A lone tryptophan, set in a helix, distinguished the binding site on this N-acetyltransferase domain-containing protein. The site also held tyrosine-rich helices, strands with both hydrophobic and acidic side chains, and a loop of glycines and acidic residues. A nanobody was varied against this surface. All structures and outcomes were computed rather than measured, so even the plausible effects remain predictions.

Target sequence: MIRKIKETDYPRLIEIWESAVLNTHDFLKEEDFLYYKKQLPVYFQYVTLVGFEQEGILAGFMGIAEENLEMLFVDNEYRGTGIGKKLIAYATANLHVTKVDVNEQNTQAVGFYKYMGFNIVRRSELDGEGKEYPILHMQL

Starting nanobody: QLQLVESGGGLVQAGGSMRLSCAASRNIFRYIMGWHRQAPGKQRELVAKIFGDITDYADSVKGRFTISRDNTKNTVYLQMNSLKVEDTAVYYCAARQFFNSGQYWGQGTQVTVSS

Co-folded model of the target and the binder:
Amino acid sequence: MIRKIKETDYPRLIEIWESAVLNTHDFLKEEDFLYYKKQLPVYFQYVTLVGFEQEGILAGFMGIAEENLEMLFVDNEYRGTGIGKKLIAYATANLHVTKVDVNEQNTQAVGFYKYMGFNIVRRSELDGEGKEYPILHMQL
Amino acid sequence: QLQLVESGGGLVQAGGSMRLSCAASRNIFRYIMGWHRQAPGKQRELVAKIFGDITDYADSVKGRFTISRDNTKNTVYLQMNSLKVEDTAVYYCAARQFFNSGQYWGQGTQVTVSS
């Protein structure tokens, strides 16, 4: 069930984010993780948030600004159930999403967005600290 | 995409003040906005950053520099007071994406502090 996010949902969104991030191999140091976690409620105010609810529990969510998918997270316990695919299908059909930016090194996400019909249109070579973390700019 | 243009740099005497501006081509509210600087022969370093109402500063500039933003003008400012010769550098505006580590850079503006 896809639904709008309410501010009372924010604690659960943070749990989903934690679940998704903690189960990737390239996790941040604890102090950096806590810094980003603290900033999430502020960031949430700047995007349109949509959630996927299953049996009364939010299992995934996405954030959209303009035509861009800014974030997409699925609770690790719900991976492989098609939640990410359903959220993107909703975003493209109902919210006019046509663009996503993704780290090139996240090959699984790149493959997922290609499967969903996004094409690479531009590559940016450096992250904000001058490190080589290229970003792929993808469009439908 | 997001474009950033710095202005306000120039020559200033030590002990003086200067304000840098960074105009963005789109709204900046979802980015971590920052100022970096690069002195000749040195690595680019973070000077200050702002996200929402939260600011952070390099130790070398605390108490002297203030970062602020005007979301209605899509502009970030760096107020630099009590300038020292060591503050001489090219200053770059930056916008960091929260989740993807991507960053947009301006072209830079020269600040020269004379003794």

At the start, binder Arg26 and Arg30 in CDR1 formed salt bridges with target Glu66 and Glu70, respectively. Binder Phe51 in CDR2 and Phe98 and Phe99 in CDR3 gathered around target Tyr43. Each design was compared with its parent, the best design up to that point.

The change F29Q, in CDR1, gave a predicted gain and was carried forward. Both the old ring and the new glutamine rested against target Tyr46, while binder Ile32 gained contact with target Tyr36. An aromatic partner for Tyr46 was apparently unnecessary.

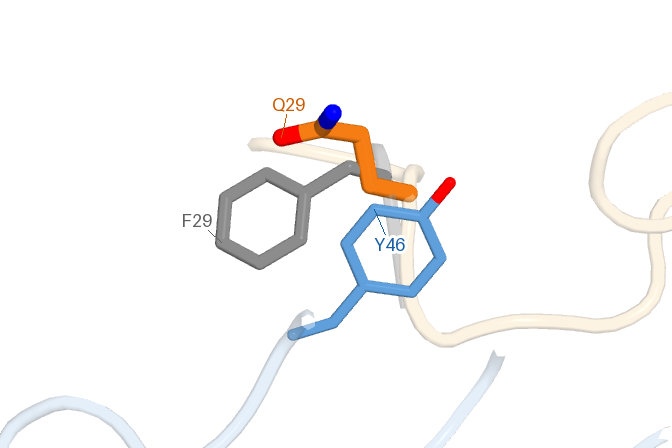
F29Q beside target Tyr46, with the old side chain in gray, the new one in orange and the target residue in blue. Here and below, any dashes link polar atoms that lie close in one sampled model; some don't hold up in repeat predictions, and the text doesn't count them.

Together, S101R and G102N in CDR3 were strongly disfavored by the calculation. Binder Ser101 had hydrogen-bonded to target Asn103 and lain against Tyr133, while binder Gly102 grazed both and target Ile135. The variant could not be placed reliably. Crowding by the larger side chains was possible, but neither change could be blamed individually.

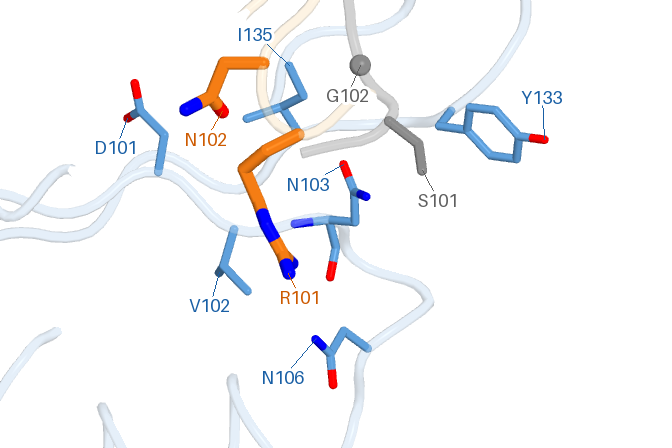
S101R and G102N laid onto the parent's pose, with target Asp101, Val102, Asn103, Asn106, Tyr133 and Ile135.

G102A alone was inferior by the score. The added methyl group settled against target Ile135, but binder Phe51 lost the contact it had made with target Tyr46 in the parent. Glycine may have allowed a loop conformation that a side chain disturbed, and it was retained.

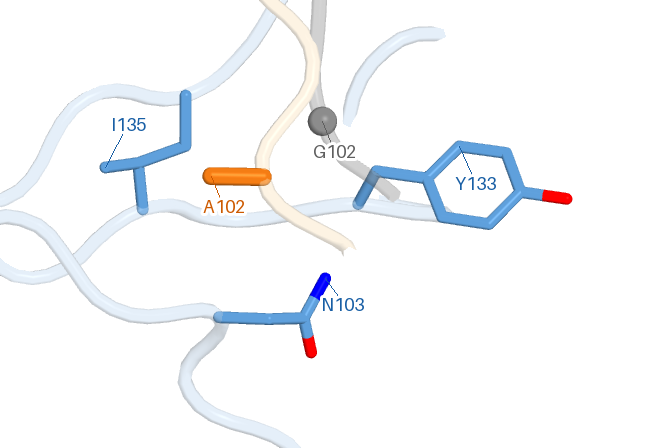
G102A with target Asn103, Tyr133 and Ile135.

In CDR1, I32Y brought a large predicted loss. The isoleucine had leaned on target Tyr36, and with tyrosine no dependable binding arrangement emerged. The longer, rigid side chain probably lacked room beside the helix.

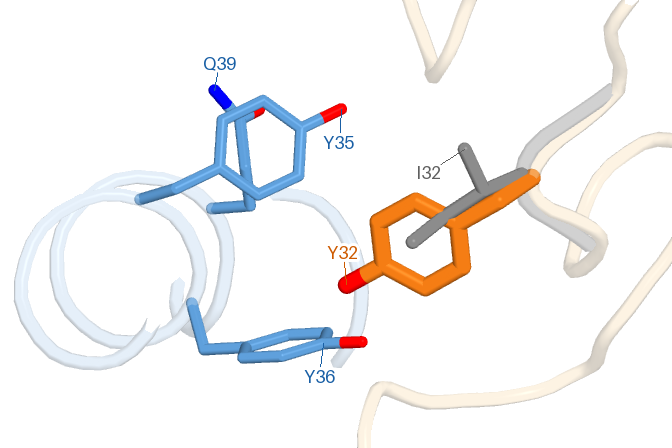
I32Y laid onto the parent's pose, near target Tyr35, Tyr36 and Gln39.

The CDR3 combination of F98G and G102A was computed to be unfavorable. Binder Phe98 had nestled among target Tyr36, Gln39, Leu40 and Tyr43, and the variant's position on the target was uncertain. Removing the ring presumably sacrificed that packing, although G102A had already carried a penalty by itself.

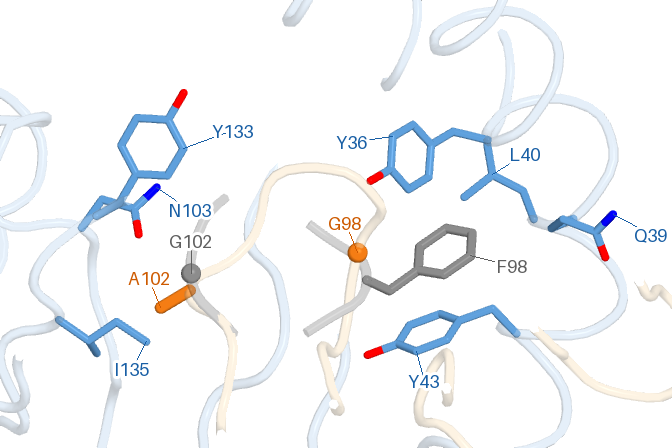
F98G and G102A laid onto the parent's pose, with target Tyr36, Gln39, Leu40, Tyr43, Asn103, Tyr133 and Ile135.

S101I and Q103A, also in CDR3, were predicted to boost binding greatly, and this design became the parent. Binder Ile101 lay against target Asp101, replacing the serine's contacts with target Asn103 and Tyr133. Binder Ala103 sat on target Gly128, whereas the glutamine had only brushed Leu126.

Elsewhere, binder Arg30, Arg96 and Phe99 gained contact with target Tyr46, Glu129 and Tyr36, respectively, while binder Ile32, Phe51 and Phe99 parted from target Tyr36, Tyr46 and Tyr43. The nonpolar pair may have let CDR3 seat more closely, but their separate contributions were unresolved.

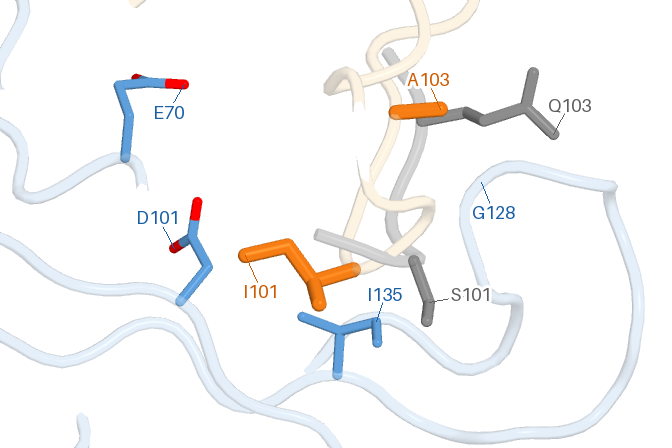
S101I and Q103A, with the old binder laid onto the new pose, near target Glu70, Asp101, Gly128 and Ile135.

The CDR1 change R30F was far inferior by the score. Arginine had formed salt bridges with target Glu66 and Glu70, whereas phenylalanine offered only packing against Tyr46, Val47 and Ala65. The nanobody shifted, and its Arg26 also lost the bridge to target Glu66. New contacts elsewhere apparently could not offset the missing charge pairing.

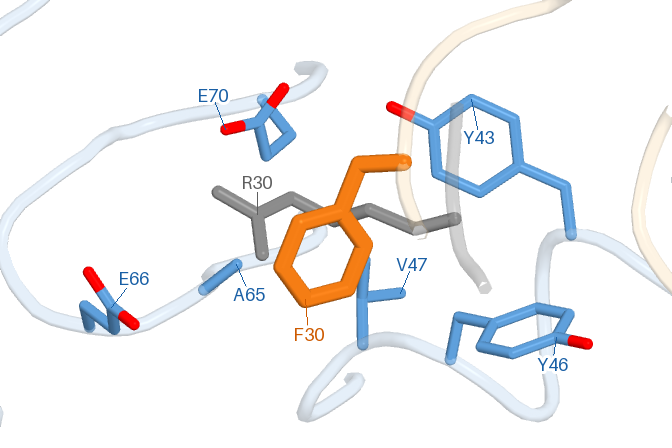
R30F among target Tyr43, Tyr46, Val47, Ala65, Glu66 and Glu70.

R30K was computed to be highly unfavorable. Lysine preserved the contacts with target Tyr46 and Ala65 and the salt bridge to Glu70, but not the bridge to Glu66. Positive charge alone thus seemed insufficient, perhaps because lysine lacks the reach and breadth of arginine's guanidinium group.

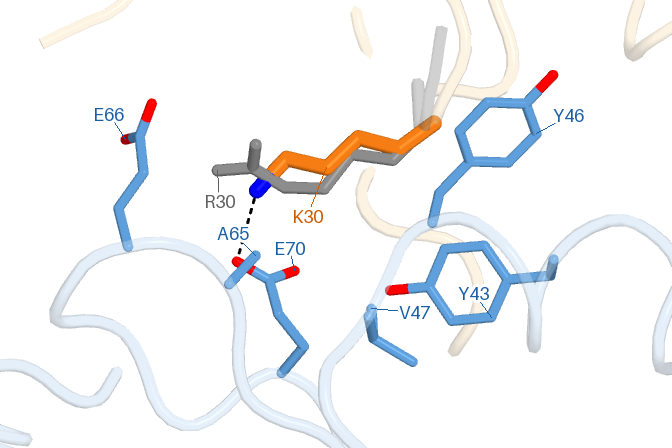
R30K among target Tyr43, Tyr46, Val47, Ala65, Glu66 and Glu70.

With F98S in CDR3, the predicted loss was large. The parent's phenylalanine had fitted against target Tyr36, Gln39, Leu40 and Tyr43, its backbone hydrogen-bonded to Tyr36. The serine variant had no convincing placement, suggesting that the ring helped anchor the loop on this helix.

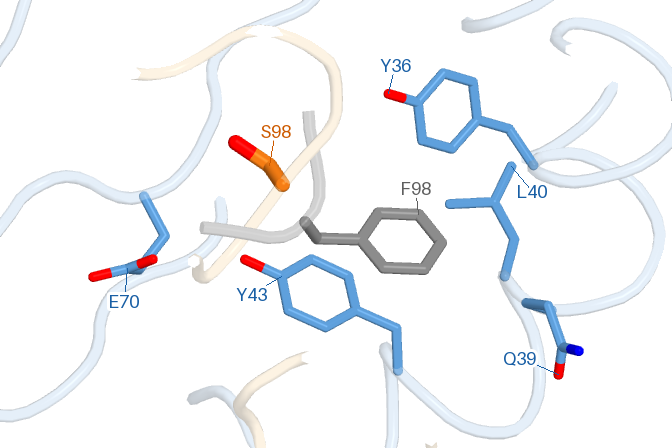
F98S laid onto the parent's pose, with target Tyr36, Gln39, Leu40, Tyr43 and Glu70.

R30S, in CDR1, was predicted to diminish binding sharply. Serine merely skimmed target Tyr43, Tyr46, Val47, Ala65 and Glu70, and the arginine's salt bridges disappeared. Binder Tyr104 gained a hydrogen bond to target Asp101, apparently poor compensation for losing both length and charge.

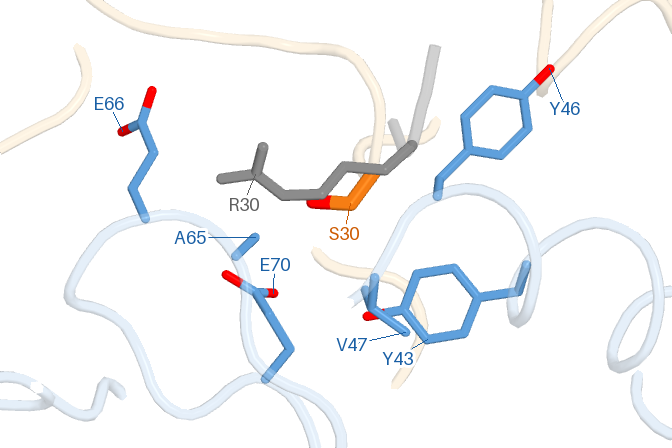
R30S among target Tyr43, Tyr46, Val47, Ala65, Glu66 and Glu70.

The calculation strongly disfavored F99S in CDR3. Phenylalanine had occupied a hydrophobic pocket formed by the site's tryptophan, Trp17, with target Tyr36, Leu40, Met71 and Phe73. No trustworthy pose was obtained with serine, which was presumably too small and polar to fill that space.

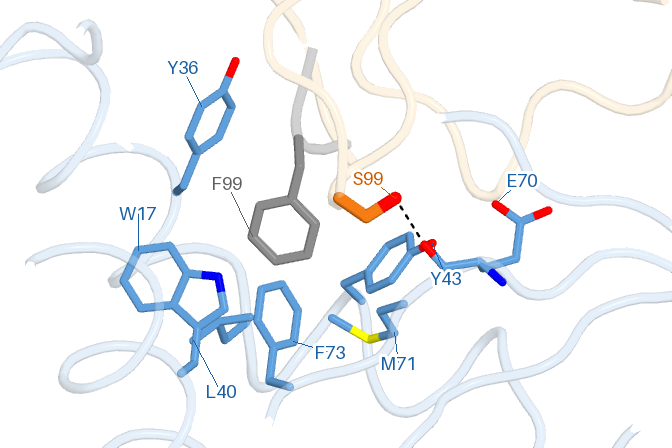
F99S with target Trp17, Tyr36, Leu40, Tyr43, Glu70, Met71 and Phe73.

Combining F51D in CDR2 with F99I in CDR3 produced a large predicted loss. Binder Phe51 had covered target Gln39, Val42 and Tyr43 while binder Phe99 filled the pocket, and the variant's binding geometry was unresolved. A carboxylate on a largely nonpolar patch, a shorter branched residue in the pocket, or both could have been responsible.

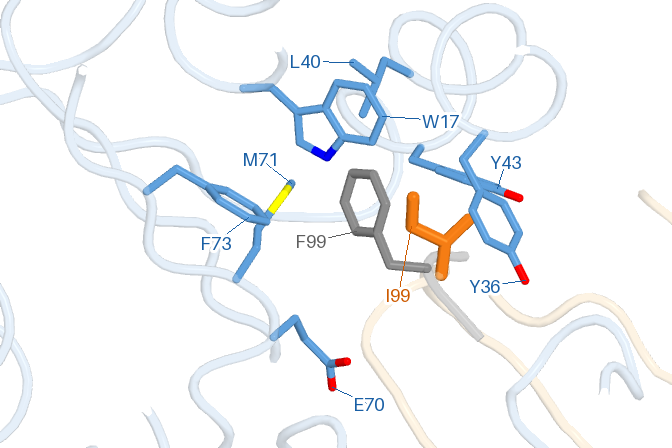
F99I with target Trp17, Tyr36, Leu40, Tyr43, Glu70, Met71 and Phe73.

F99Y was inferior to the parent by the score. Tyrosine hydrogen-bonded to the backbone of target Glu70 and still touched Met71, but gave up Trp17, Tyr36, Leu40 and Phe73. Binder Asn100 also lost its hydrogen bond to the backbone of target Glu129. Satisfying the hydroxyl seemed to draw the ring away from its hydrophobic partners.

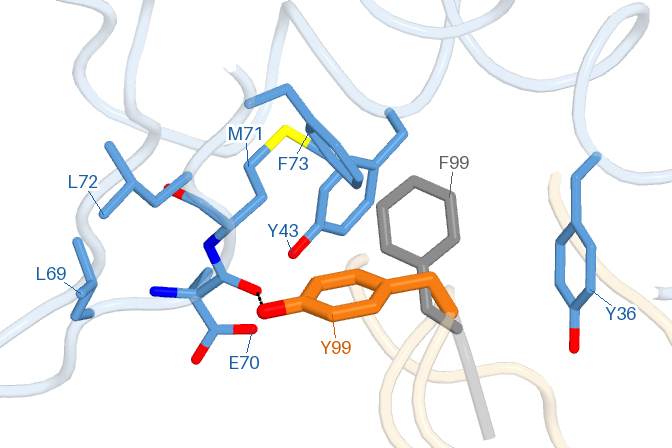
F99Y with target Tyr36, Tyr43, Leu69, Glu70, Met71, Leu72 and Phe73.

Q97R, in CDR3, was favored by the calculation and was carried forward. Glutamine had scarcely reached target Asn68, Glu70 and Asp101, whereas arginine formed salt bridges with Glu70 and Asp101. Binder Ile54 also gained contact with target Lys38. A long cationic side chain probably suited these acidic strands better than a neutral amide.

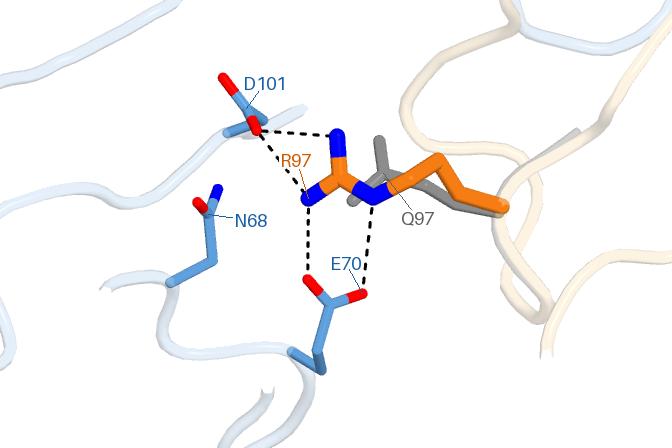
Q97R with target Asn68, Glu70 and Asp101.

The adjacent change R96Y was computed to be very unfavorable. Tyrosine stayed against target Gly128 and Glu129 but lacked the arginine's salt bridge to Glu129 and hydrogen bond to Tyr36. Among other rearrangements, binder Asn100 lost its hydrogen bond to target Asp127. Binder Lys49 took up a bridge to target Glu129, which apparently could not replace the arginine's link between helix and loop.

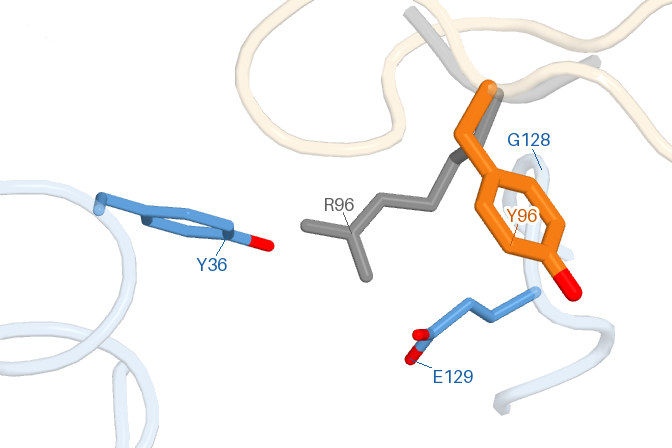
R96Y with target Tyr36, Gly128 and Glu129.

The best design overall carried F29Q, Q97R, S101I and Q103A, and was far superior to the start by the score.

Final nanobody: QLQLVESGGGLVQAGGSMRLSCAASRNIQRYIMGWHRQAPGKQRELVAKIFGDITDYADSVKGRFTISRDNTKNTVYLQMNSLKVEDTAVYYCAARRFFNIGAYWGQGTQVTVSS

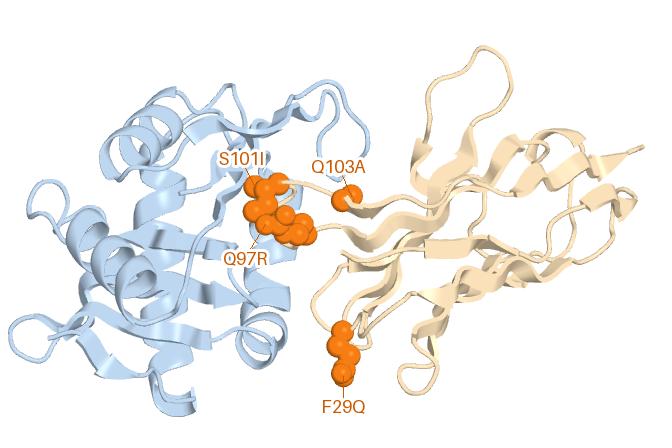
The final complex, with the target in pale blue, the binder in pale orange and side chains that differ from the start as orange spheres.

Against this target, the predictions favored an aromatic core flanked by arginines. Binder Phe98 lay on the helix bearing target Tyr36 and Tyr43, and binder Phe99 filled the pocket at target Trp17. Binder Phe51 extended this surface, although it was never changed alone. Around the core, binder Arg30 paired with target Glu66, Arg96 with target Glu129, and Arg97 with target Glu70 and Asp101.

Elsewhere on the binder, the predictions favored glutamine at 29, isoleucine at 32, glycine at 102, and isoleucine at 101 together with alanine at 103. They argued against small residues at 98 or 99, a hydroxyl on the ring at 99, added bulk at 32 or 102, and giving up the arginine at 96 or at 30, where even lysine fell far short.